Editing a minibinder against a bacterial Appr-1-p processing protein

The target is a bacterial Appr-1-p processing protein, or possibly one domain of it.

Target sequence: MRLVKMDIELYHGDIMDLDVDVLICSANVSLNLSGGVGGALMEKYGSELQTELHSHLPVAPPRFAKQGDVIVTRPANVPYRAVLHAVAVDPFYSSDVDIISEITHKALELAAREKAVTVALAALATGFGDLSVEDFAKGLRSNMDGNYHPIERVVVALQSAMCVDEIKGIIPEATVLGTL

Starting binder sequence: MKKFTKEEMKELIYEMYENLKEDYGVSDEDVDELMNFMFDDNQIEYIIKKNISIEKIEKFVEKMLEIRRRKRKRQ

Predicted structure:
Amino acid sequence: MRLVKMDIELYHGDIMDLDVDVLICSANVSLNLSGGVGGALMEKYGSELQTELHSHLPVAPPRFAKQGDVIVTRPANVPYRAVLHAVAVDPFYSSDVDIISEITHKALELAAREKAVTVALAALATGFGDLSVEDFAKGLRSNMDGNYHPIERVVVALQSAMCVDEIKGIIPEATVLGTL
Amino acid sequence: MKKFTKEEMKELIYEMYENLKEDYGVSDEDVDELMNFMFDDNQIEYIIKKNISIEKIEKFVEKMLEIRRRKRKRQ
């Protein structure tokens, strides 16, 4: 049995700086890329990603993705094998640790199916969502012993050095990139 | 149960923000941003279709204002 435990790495900076095989970012139930990482993706690579993403919405109102969904997109003009859109929040931007555990498991499995060796991951549900960075880390930690071959590295991008310290408190084995 | 049009619901929610903005120290520009981002047409349709109570909407408005206030303080 080939058991290679994936490394969790912490990066204080723009997730778009990371050269990875698969990008996992936050999505709301409307699948709108109007802010955060989604907005940055649209600004850098154009609006075709938004059109593709909206095609995953149900035809009948309310046109929402379900909390827990991970939507796979493969835009032709991005440097990633795939961009995964994790709907970690409900329509009122609420989440919990169990939802984070389930959705990060699903996203990592899908990234592995894309043959990703390296993955960049946003801190789901901590922007406009109601989770702390510690809650996100608890959910992610629950998957660290799982087998997601061929993934070797998961890089969690964070908005501040304080967030890096907070995750280190929950996942002490995580390493900080760039020796910040 | 009263049926709100989308326009009537948006106006009600905007009024909730207007009544609370000074308590949370948020500007008119912040209210416009929160309204556009948090209460798009899909969200409004969901609220109407599921008959979401006014009380729950008010609590959500308060939650969003509090999150906005905390993020400013962390900078």

All structures and binding effects here are model predictions, so experiments might show something different.

What happens in round 1, when binder Phe37 changes to Asn?

Prediction: Predicted affinity is essentially unchanged, and the starting design remains the baseline, the best design so far. Phe37, in the binder's second helix, rests against target Ser34 and Phe128, while the small, polar Asn only grazes Ser34. The ring's contacts therefore appear dispensable.

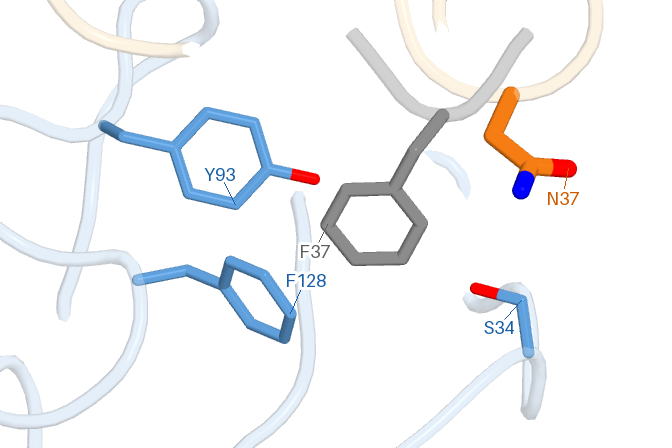
Phe37 to Asn near target Ser34, Tyr93 and Phe128, with the old side chain gray, the new one orange and target residues blue. These views use one predicted model apiece and draw its polar contacts as dashes; the discussion ignores those that don't recur across predictions.

How does the binder fare in round 2 with Tyr46 to Ala and Lys56 to Arg?

Prediction: It underperforms badly in silico, and the baseline stays. Tyr46, in the third helix, nestles among target Pro62, Phe64, Pro91 and Phe92, and Lys56, in the fourth, lies against target Phe92. The variant cannot be placed reliably. Losing a large ring among nonpolar loop residues is a plausible cause, though Arg may contribute.

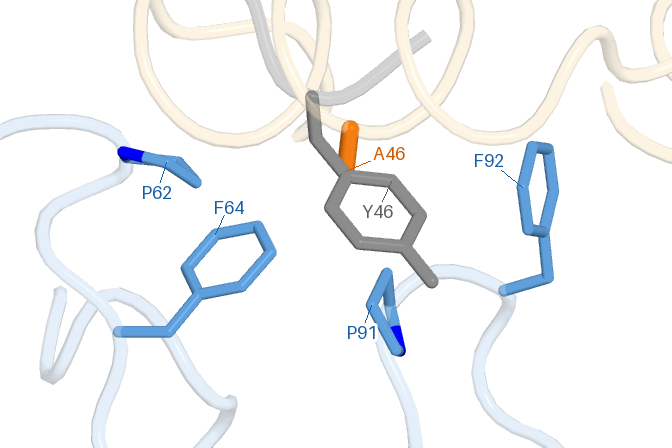
Tyr46 to Ala, with target Pro62, Phe64, Pro91 and Phe92.

Round 3 changes binder Gln43 to Phe, Ile47 to Met and Phe60 to Asp. What follows?

Prediction: The predicted effect is negative, so the edits are dropped. In the baseline, Gln43 hydrogen-bonds to the backbone of target Pro91, Ile47 brushes target Phe92, and Phe60 meets target Phe92 and Tyr93. The new binding arrangement is uncertain. Phe cannot make Gln's hydrogen bond, and Asp brings charge to an aromatic patch, so either could be responsible.

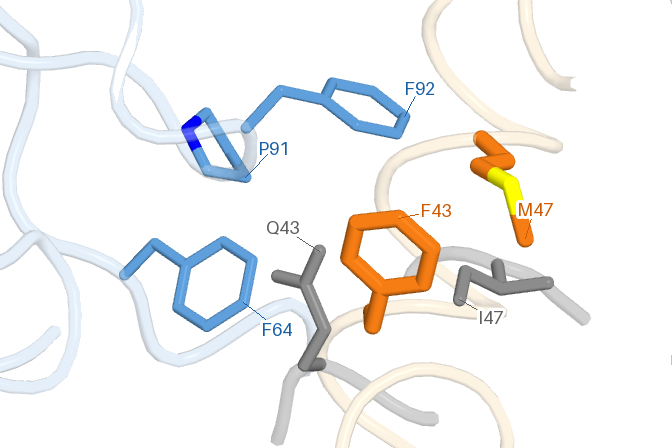
Gln43 to Phe and Ile47 to Met, with target Phe64, Pro91 and Phe92.

What comes of binder Val26 to Leu, Met38 to Gln and Arg74 to Glu in round 4?

Prediction: Predicted affinity decreases, and the baseline holds. Val26, in a loop, has no lasting target contact, but Met38 leans on target Tyr93 and Phe128, and Arg74 forms a salt bridge with target Glu166. No dependable structure emerges for the variant. Gln may suit the rings less well than Met, and Glu could repel target Glu166.

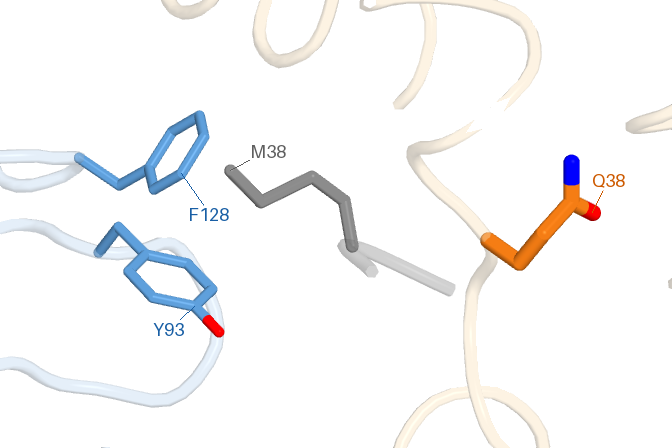
Met38 to Gln, overlaid on the earlier pose, with target Tyr93 and Phe128.

In round 5, binder Asp40 becomes Glu and Tyr46 becomes Phe. What is the effect?

Prediction: The pair underperforms in silico and is set aside. Asp40, in a loop, hydrogen-bonds to target Asn32, while Tyr46 sits among the target's prolines and phenylalanines. Both edits are conservative, adding a carbon or removing a hydroxyl, yet the variant's placement is unclear. The contacts do not reveal which matters.

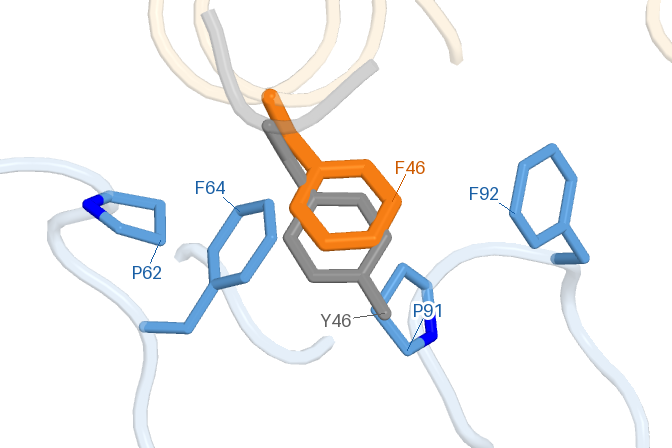
Tyr46 to Phe, with target Pro62, Phe64, Pro91 and Phe92.

What do binder Tyr46 to Gly and Met64 to Phe do in round 6?

Prediction: Predicted affinity decreases sharply, leaving the baseline in place. Met64 only skims target Phe128, whereas Tyr46 is central to the interface. The model finds no convincing fit for the variant. Gly removes the whole side chain and tends to destabilize helices, making it the likelier cause, although the edits are not separated.

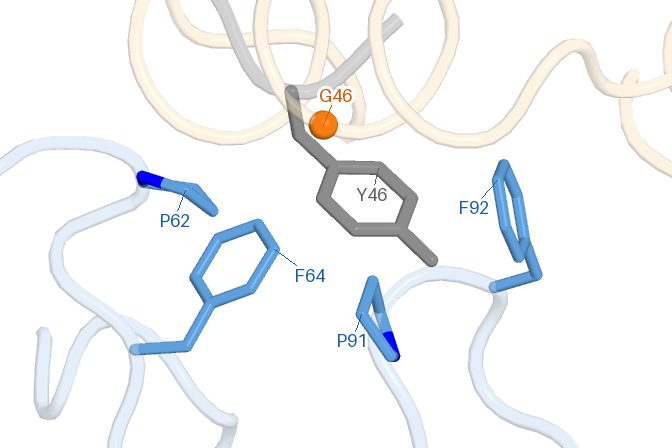
Tyr46 to Gly, with target Pro62, Phe64, Pro91 and Phe92.

Round 7 tries binder Gln43 to Glu with Lys71 to Phe. How does it compare?

Prediction: The predicted effect is negative, and neither edit is kept. Lys71 lightly touches target Gly127 and Phe128, and Gln43 bonds to the backbone of target Pro91. The variant's contacts are uncertain. Glu, like Phe earlier, lacks the amide that can donate a hydrogen bond to a backbone carbonyl, which may explain the loss.

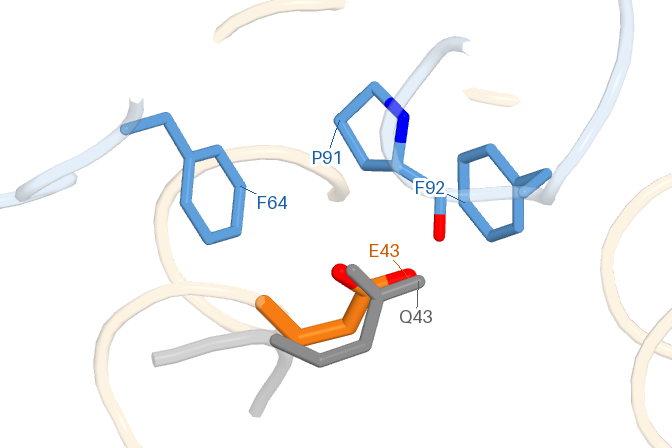
Gln43 to Glu, with target Phe64, Pro91 and Phe92.

What happens when round 8 changes binder Phe37 to Asp?

Prediction: Predicted affinity increases, and this design becomes the baseline. The ring's contacts with target Ser34 and Phe128 disappear, and Asp makes no persistent ones. Since the similarly sized Asn made no real difference, negative charge may help indirectly, but the contacts do not explain the gain.

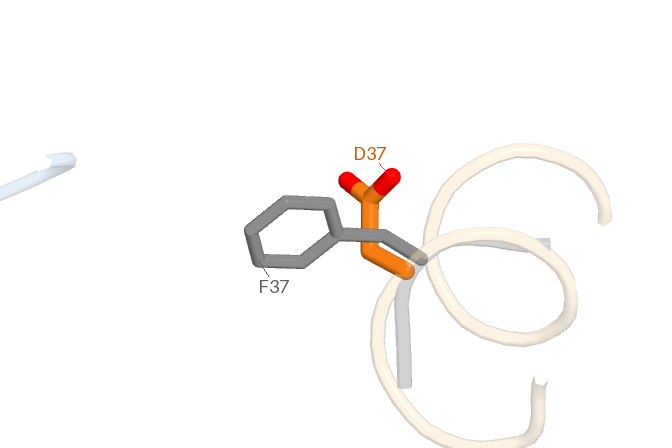
Phe37 to Asp, with the old binder overlaid on the new pose and no target residue near enough to draw.

How do binder Tyr46 to Gln and Ile47 to Val play out in round 9?

Prediction: The predicted effect is strongly negative, so both are discarded. In this baseline, Tyr46 contacts target Phe64, Pro91 and Phe92, and Ile47 also presses on Phe92. The variant has no trustworthy modelled position. Replacing a ring with a polar chain while shortening its neighbor probably strips away nonpolar contact.

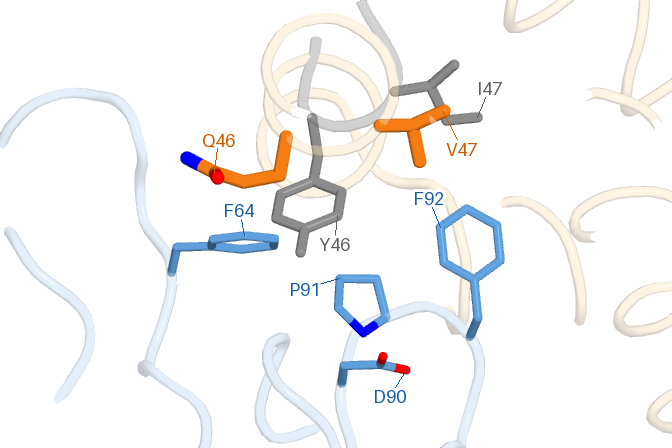
Tyr46 to Gln and Ile47 to Val, with target Phe64, Asp90, Pro91 and Phe92.

What does binder Lys56 to Glu do alone in round 10?

Prediction: It underperforms in silico, and Lys stays. Lys56 lies along target Phe92, whereas Glu makes no stable target contact, and a new contact between binder Gln43 and target Phe64 does not compensate. Lysine's long carbon chain may suit the ring, and Glu may also be repelled by nearby target Asp90.

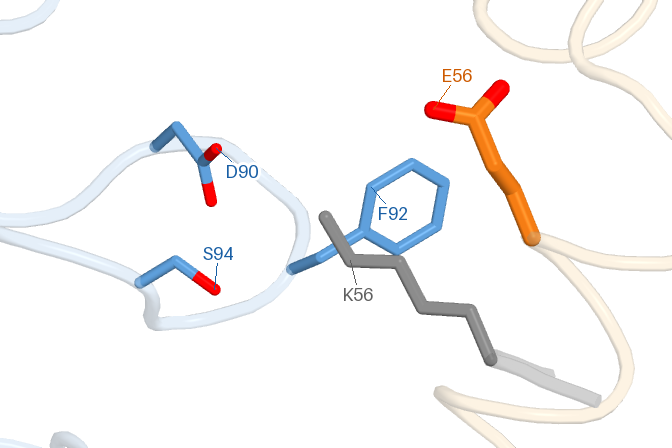
Lys56 to Glu, with target Asp90, Phe92 and Ser94.

Round 11 combines binder Glu45 to Phe, Tyr46 to Ile and Ile47 to Val. What results?

Prediction: Predicted affinity decreases steeply, and the baseline is retained. These third-helix neighbors normally span the surface from target Pro61, touched by Glu45, to target Phe92. How the variant sits is unresolved. All the new side chains are hydrophobic, which suggests that shape matters as well as nonpolar character.

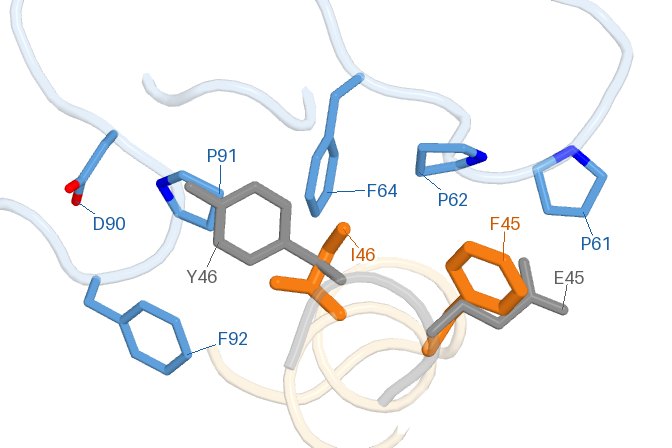
Tyr46 to Ile and Glu45 to Phe, with target Pro61, Pro62, Phe64, Pro91 and Phe92.

What is the effect of binder Asn42 to Asp and Arg74 to Gln in round 12?

Prediction: The pair outperforms the baseline in silico and is carried forward. Like Asn, Asp42 touches target Pro62, Arg63 and Phe64 and hydrogen-bonds to the Arg63 backbone. Arg74 has already lost its salt bridge in the baseline, and Gln makes no regular contact either. Asp may complement the positive target Arg63 while keeping Asn's shape, but no salt bridge appears and neither edit is tested alone.

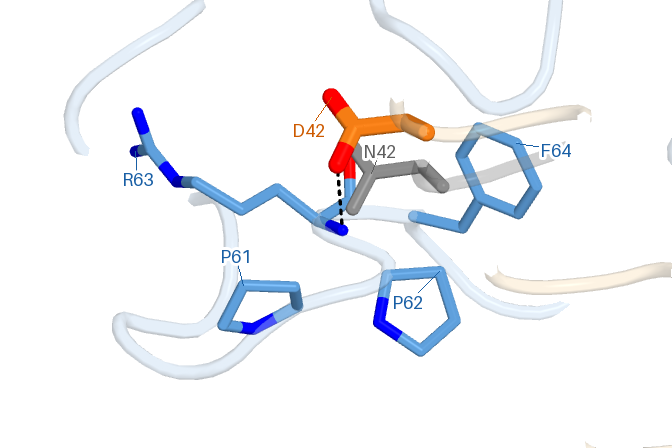
Asn42 to Asp, with target Pro61, Pro62, Arg63 and Phe64.

In round 13, what follows from binder Asp42 to Glu, Glu45 to Asp and Lys56 to Arg?

Prediction: The predicted effect is heavily negative, and the baseline stands. Glu42 keeps Asp's contacts, while Asp45 retains target Pro62 but loses Pro61. Arg56 stays against target Phe92 and adds a salt bridge to target Asp90. These changes hardly explain so large a drop, but they show that an added salt bridge does not guarantee a better design.

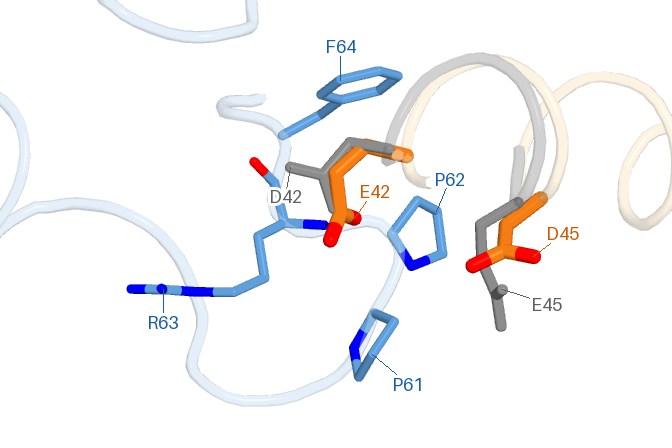
Asp42 to Glu and Glu45 to Asp, with target Pro61, Pro62, Arg63 and Phe64.

How does round 14 go, with binder Glu45 to Asp, Lys49 to Phe and Phe60 to Tyr?

Prediction: The variant underperforms by a wide margin in silico and is abandoned. In the baseline, Glu45 covers target Pro61 and Pro62, Lys49 hydrogen-bonds to the Pro61 backbone, and Phe60 meets target Phe92 and Tyr93. The new complex is too uncertain to read. Shorter reach, a lost hydrogen-bond donor or an added hydroxyl among the rings could each contribute.

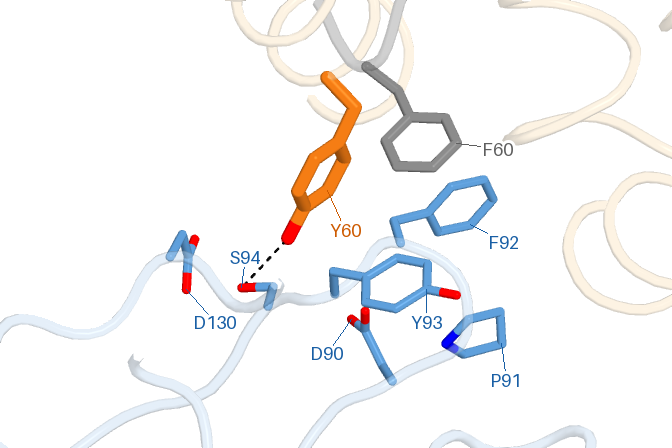
Phe60 to Tyr, with target Asp90, Pro91, Phe92, Tyr93, Ser94 and Asp130.

What happens with binder Glu45 to Ile, Met64 to Ile and Ile67 to Leu in round 15?

Prediction: The predicted effect is positive, and all three edits enter the baseline. Ile45 keeps the contacts with target Pro61 and Pro62. In the fourth helix, Leu67 maintains contact with target Phe128, while Ile64 touches it less than Met did. A compact nonpolar side chain may suit the prolines better than a charged one, though the credit cannot be divided.

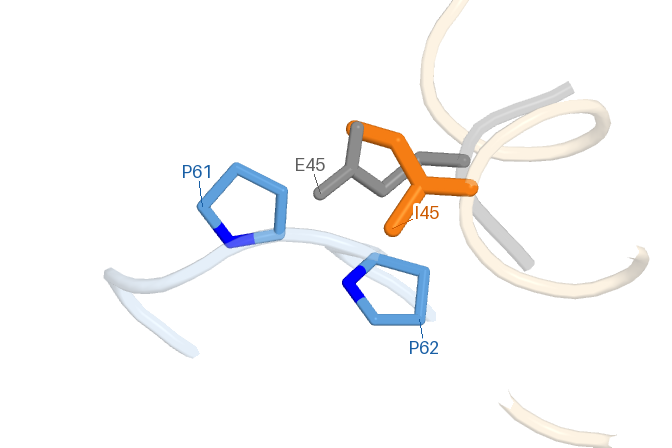
Glu45 to Ile, with target Pro61 and Pro62.

Round 16 changes binder Ile52 to Tyr and Phe60 to Met. What does that do?

Prediction: Predicted affinity decreases greatly, so neither is adopted. Ile52, in a loop, rests on target Phe92, which Tyr scarcely reaches. Met60 keeps target Phe92 but loses Tyr93. Binder Met38 and Phe39 gain contact with target Phe92, and binder Gln43 with target Phe64. Meanwhile binder Met38, Asp42 and Lys56 stop nestling against target Phe128, Arg63 and Phe92, respectively. Disturbing the fit around Phe92 seems to shift the wider interface.

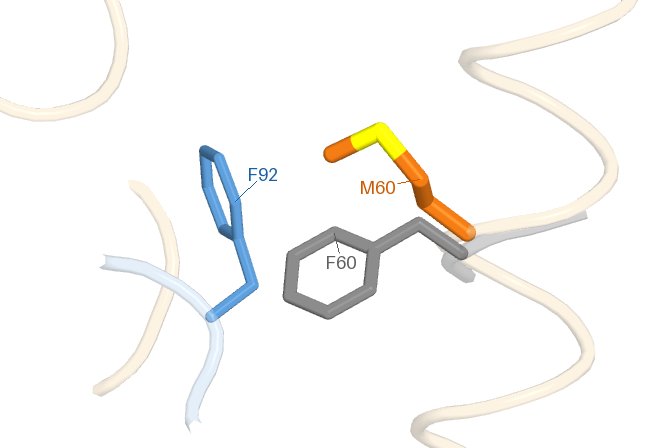
Phe60 to Met, with the old binder overlaid on the new pose beside target Phe92.

What about binder Lys71 to Val in round 17?

Prediction: The predicted effect is about neutral, and the baseline keeps Lys. Neither side chain contacts the target consistently, which probably explains why this fourth-helix position tolerates the edit.

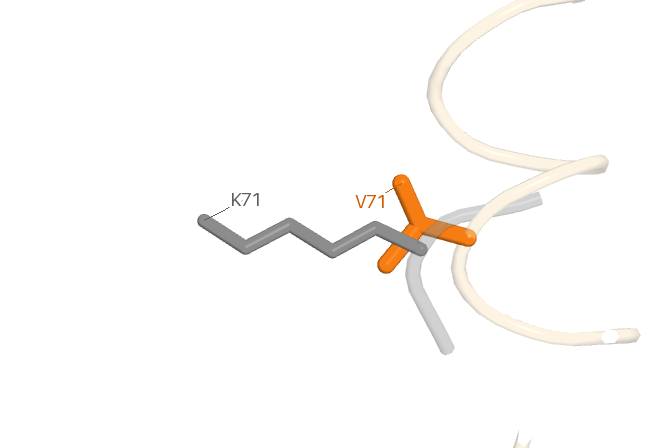
Lys71 to Val, with no target residue near enough to draw.

How does the binder respond to Asp42 to Ile and Ile52 to Arg in round 18?

Prediction: It underperforms severely in silico, and both edits are dropped. Asp42 bonds to the backbone of target Arg63, and Ile52 lies against target Phe92. No reliable arrangement is found for the variant. Ile cannot form a side-chain hydrogen bond, and Arg puts charge at a nonpolar contact, so both may hurt.

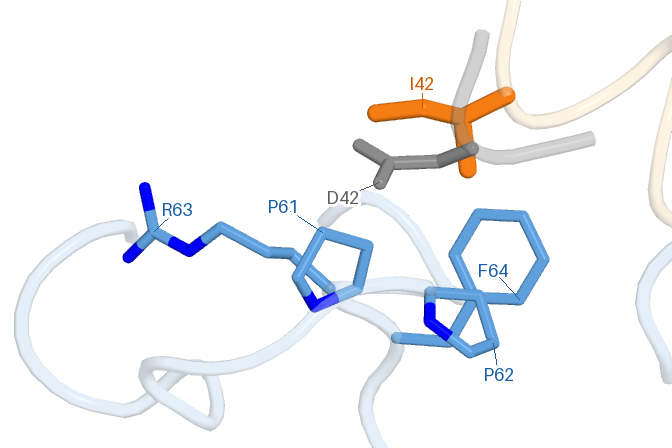
Asp42 to Ile, overlaid on the earlier pose, with target Pro61, Pro62, Arg63 and Phe64.

The best design overall comes from round 15. It carries Phe37 to Asp, Asn42 to Asp, Glu45 to Ile, Met64 to Ile, Ile67 to Leu and Arg74 to Gln. It far outperforms the start in silico, and its interface is predicted with confidence.

Final binder sequence: MKKFTKEEMKELIYEMYENLKEDYGVSDEDVDELMNDMFDDDQIIYIIKKNISIEKIEKFVEKILELRRRKRKQQ

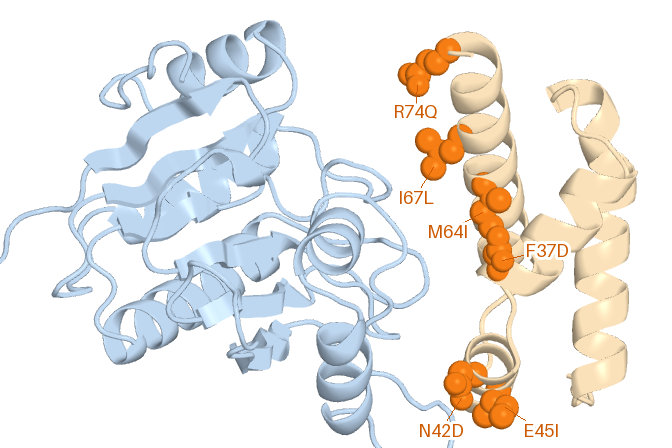
The final complex, with the target pale blue, the binder pale orange and side chains that differ from the start as orange spheres.

What does this target want from a binder?

The predictions favor close nonpolar contact with its loop prolines and aromatic rings. Binder Tyr46 sits among target Pro62, Phe64, Pro91 and Phe92, and every variant replacing it fares worse, though always alongside other edits. Binder Ile47, Ile52, Lys56 and Phe60 surround target Phe92, with Phe60 also reaching Tyr93. Binder Ile45 covers target Pro61 and Pro62, while binder Met38 and Leu67 meet target Phe128.

The predictions also favor polar side chains that bond to the target's backbone: a short Asp42 for target Arg63, Gln43 for Pro91, Lys49 for Pro61, and Lys63 for Tyr93 and Phe128. Outside these contacts, Asp is preferred at binder position 37, and position 71 accepts Lys or Val.

They argue against Glu at binder position 56 and, less directly, against replacing Tyr46, reshaping the cluster around target Phe92 or removing the hydrogen-bonding groups that hold the target's backbone.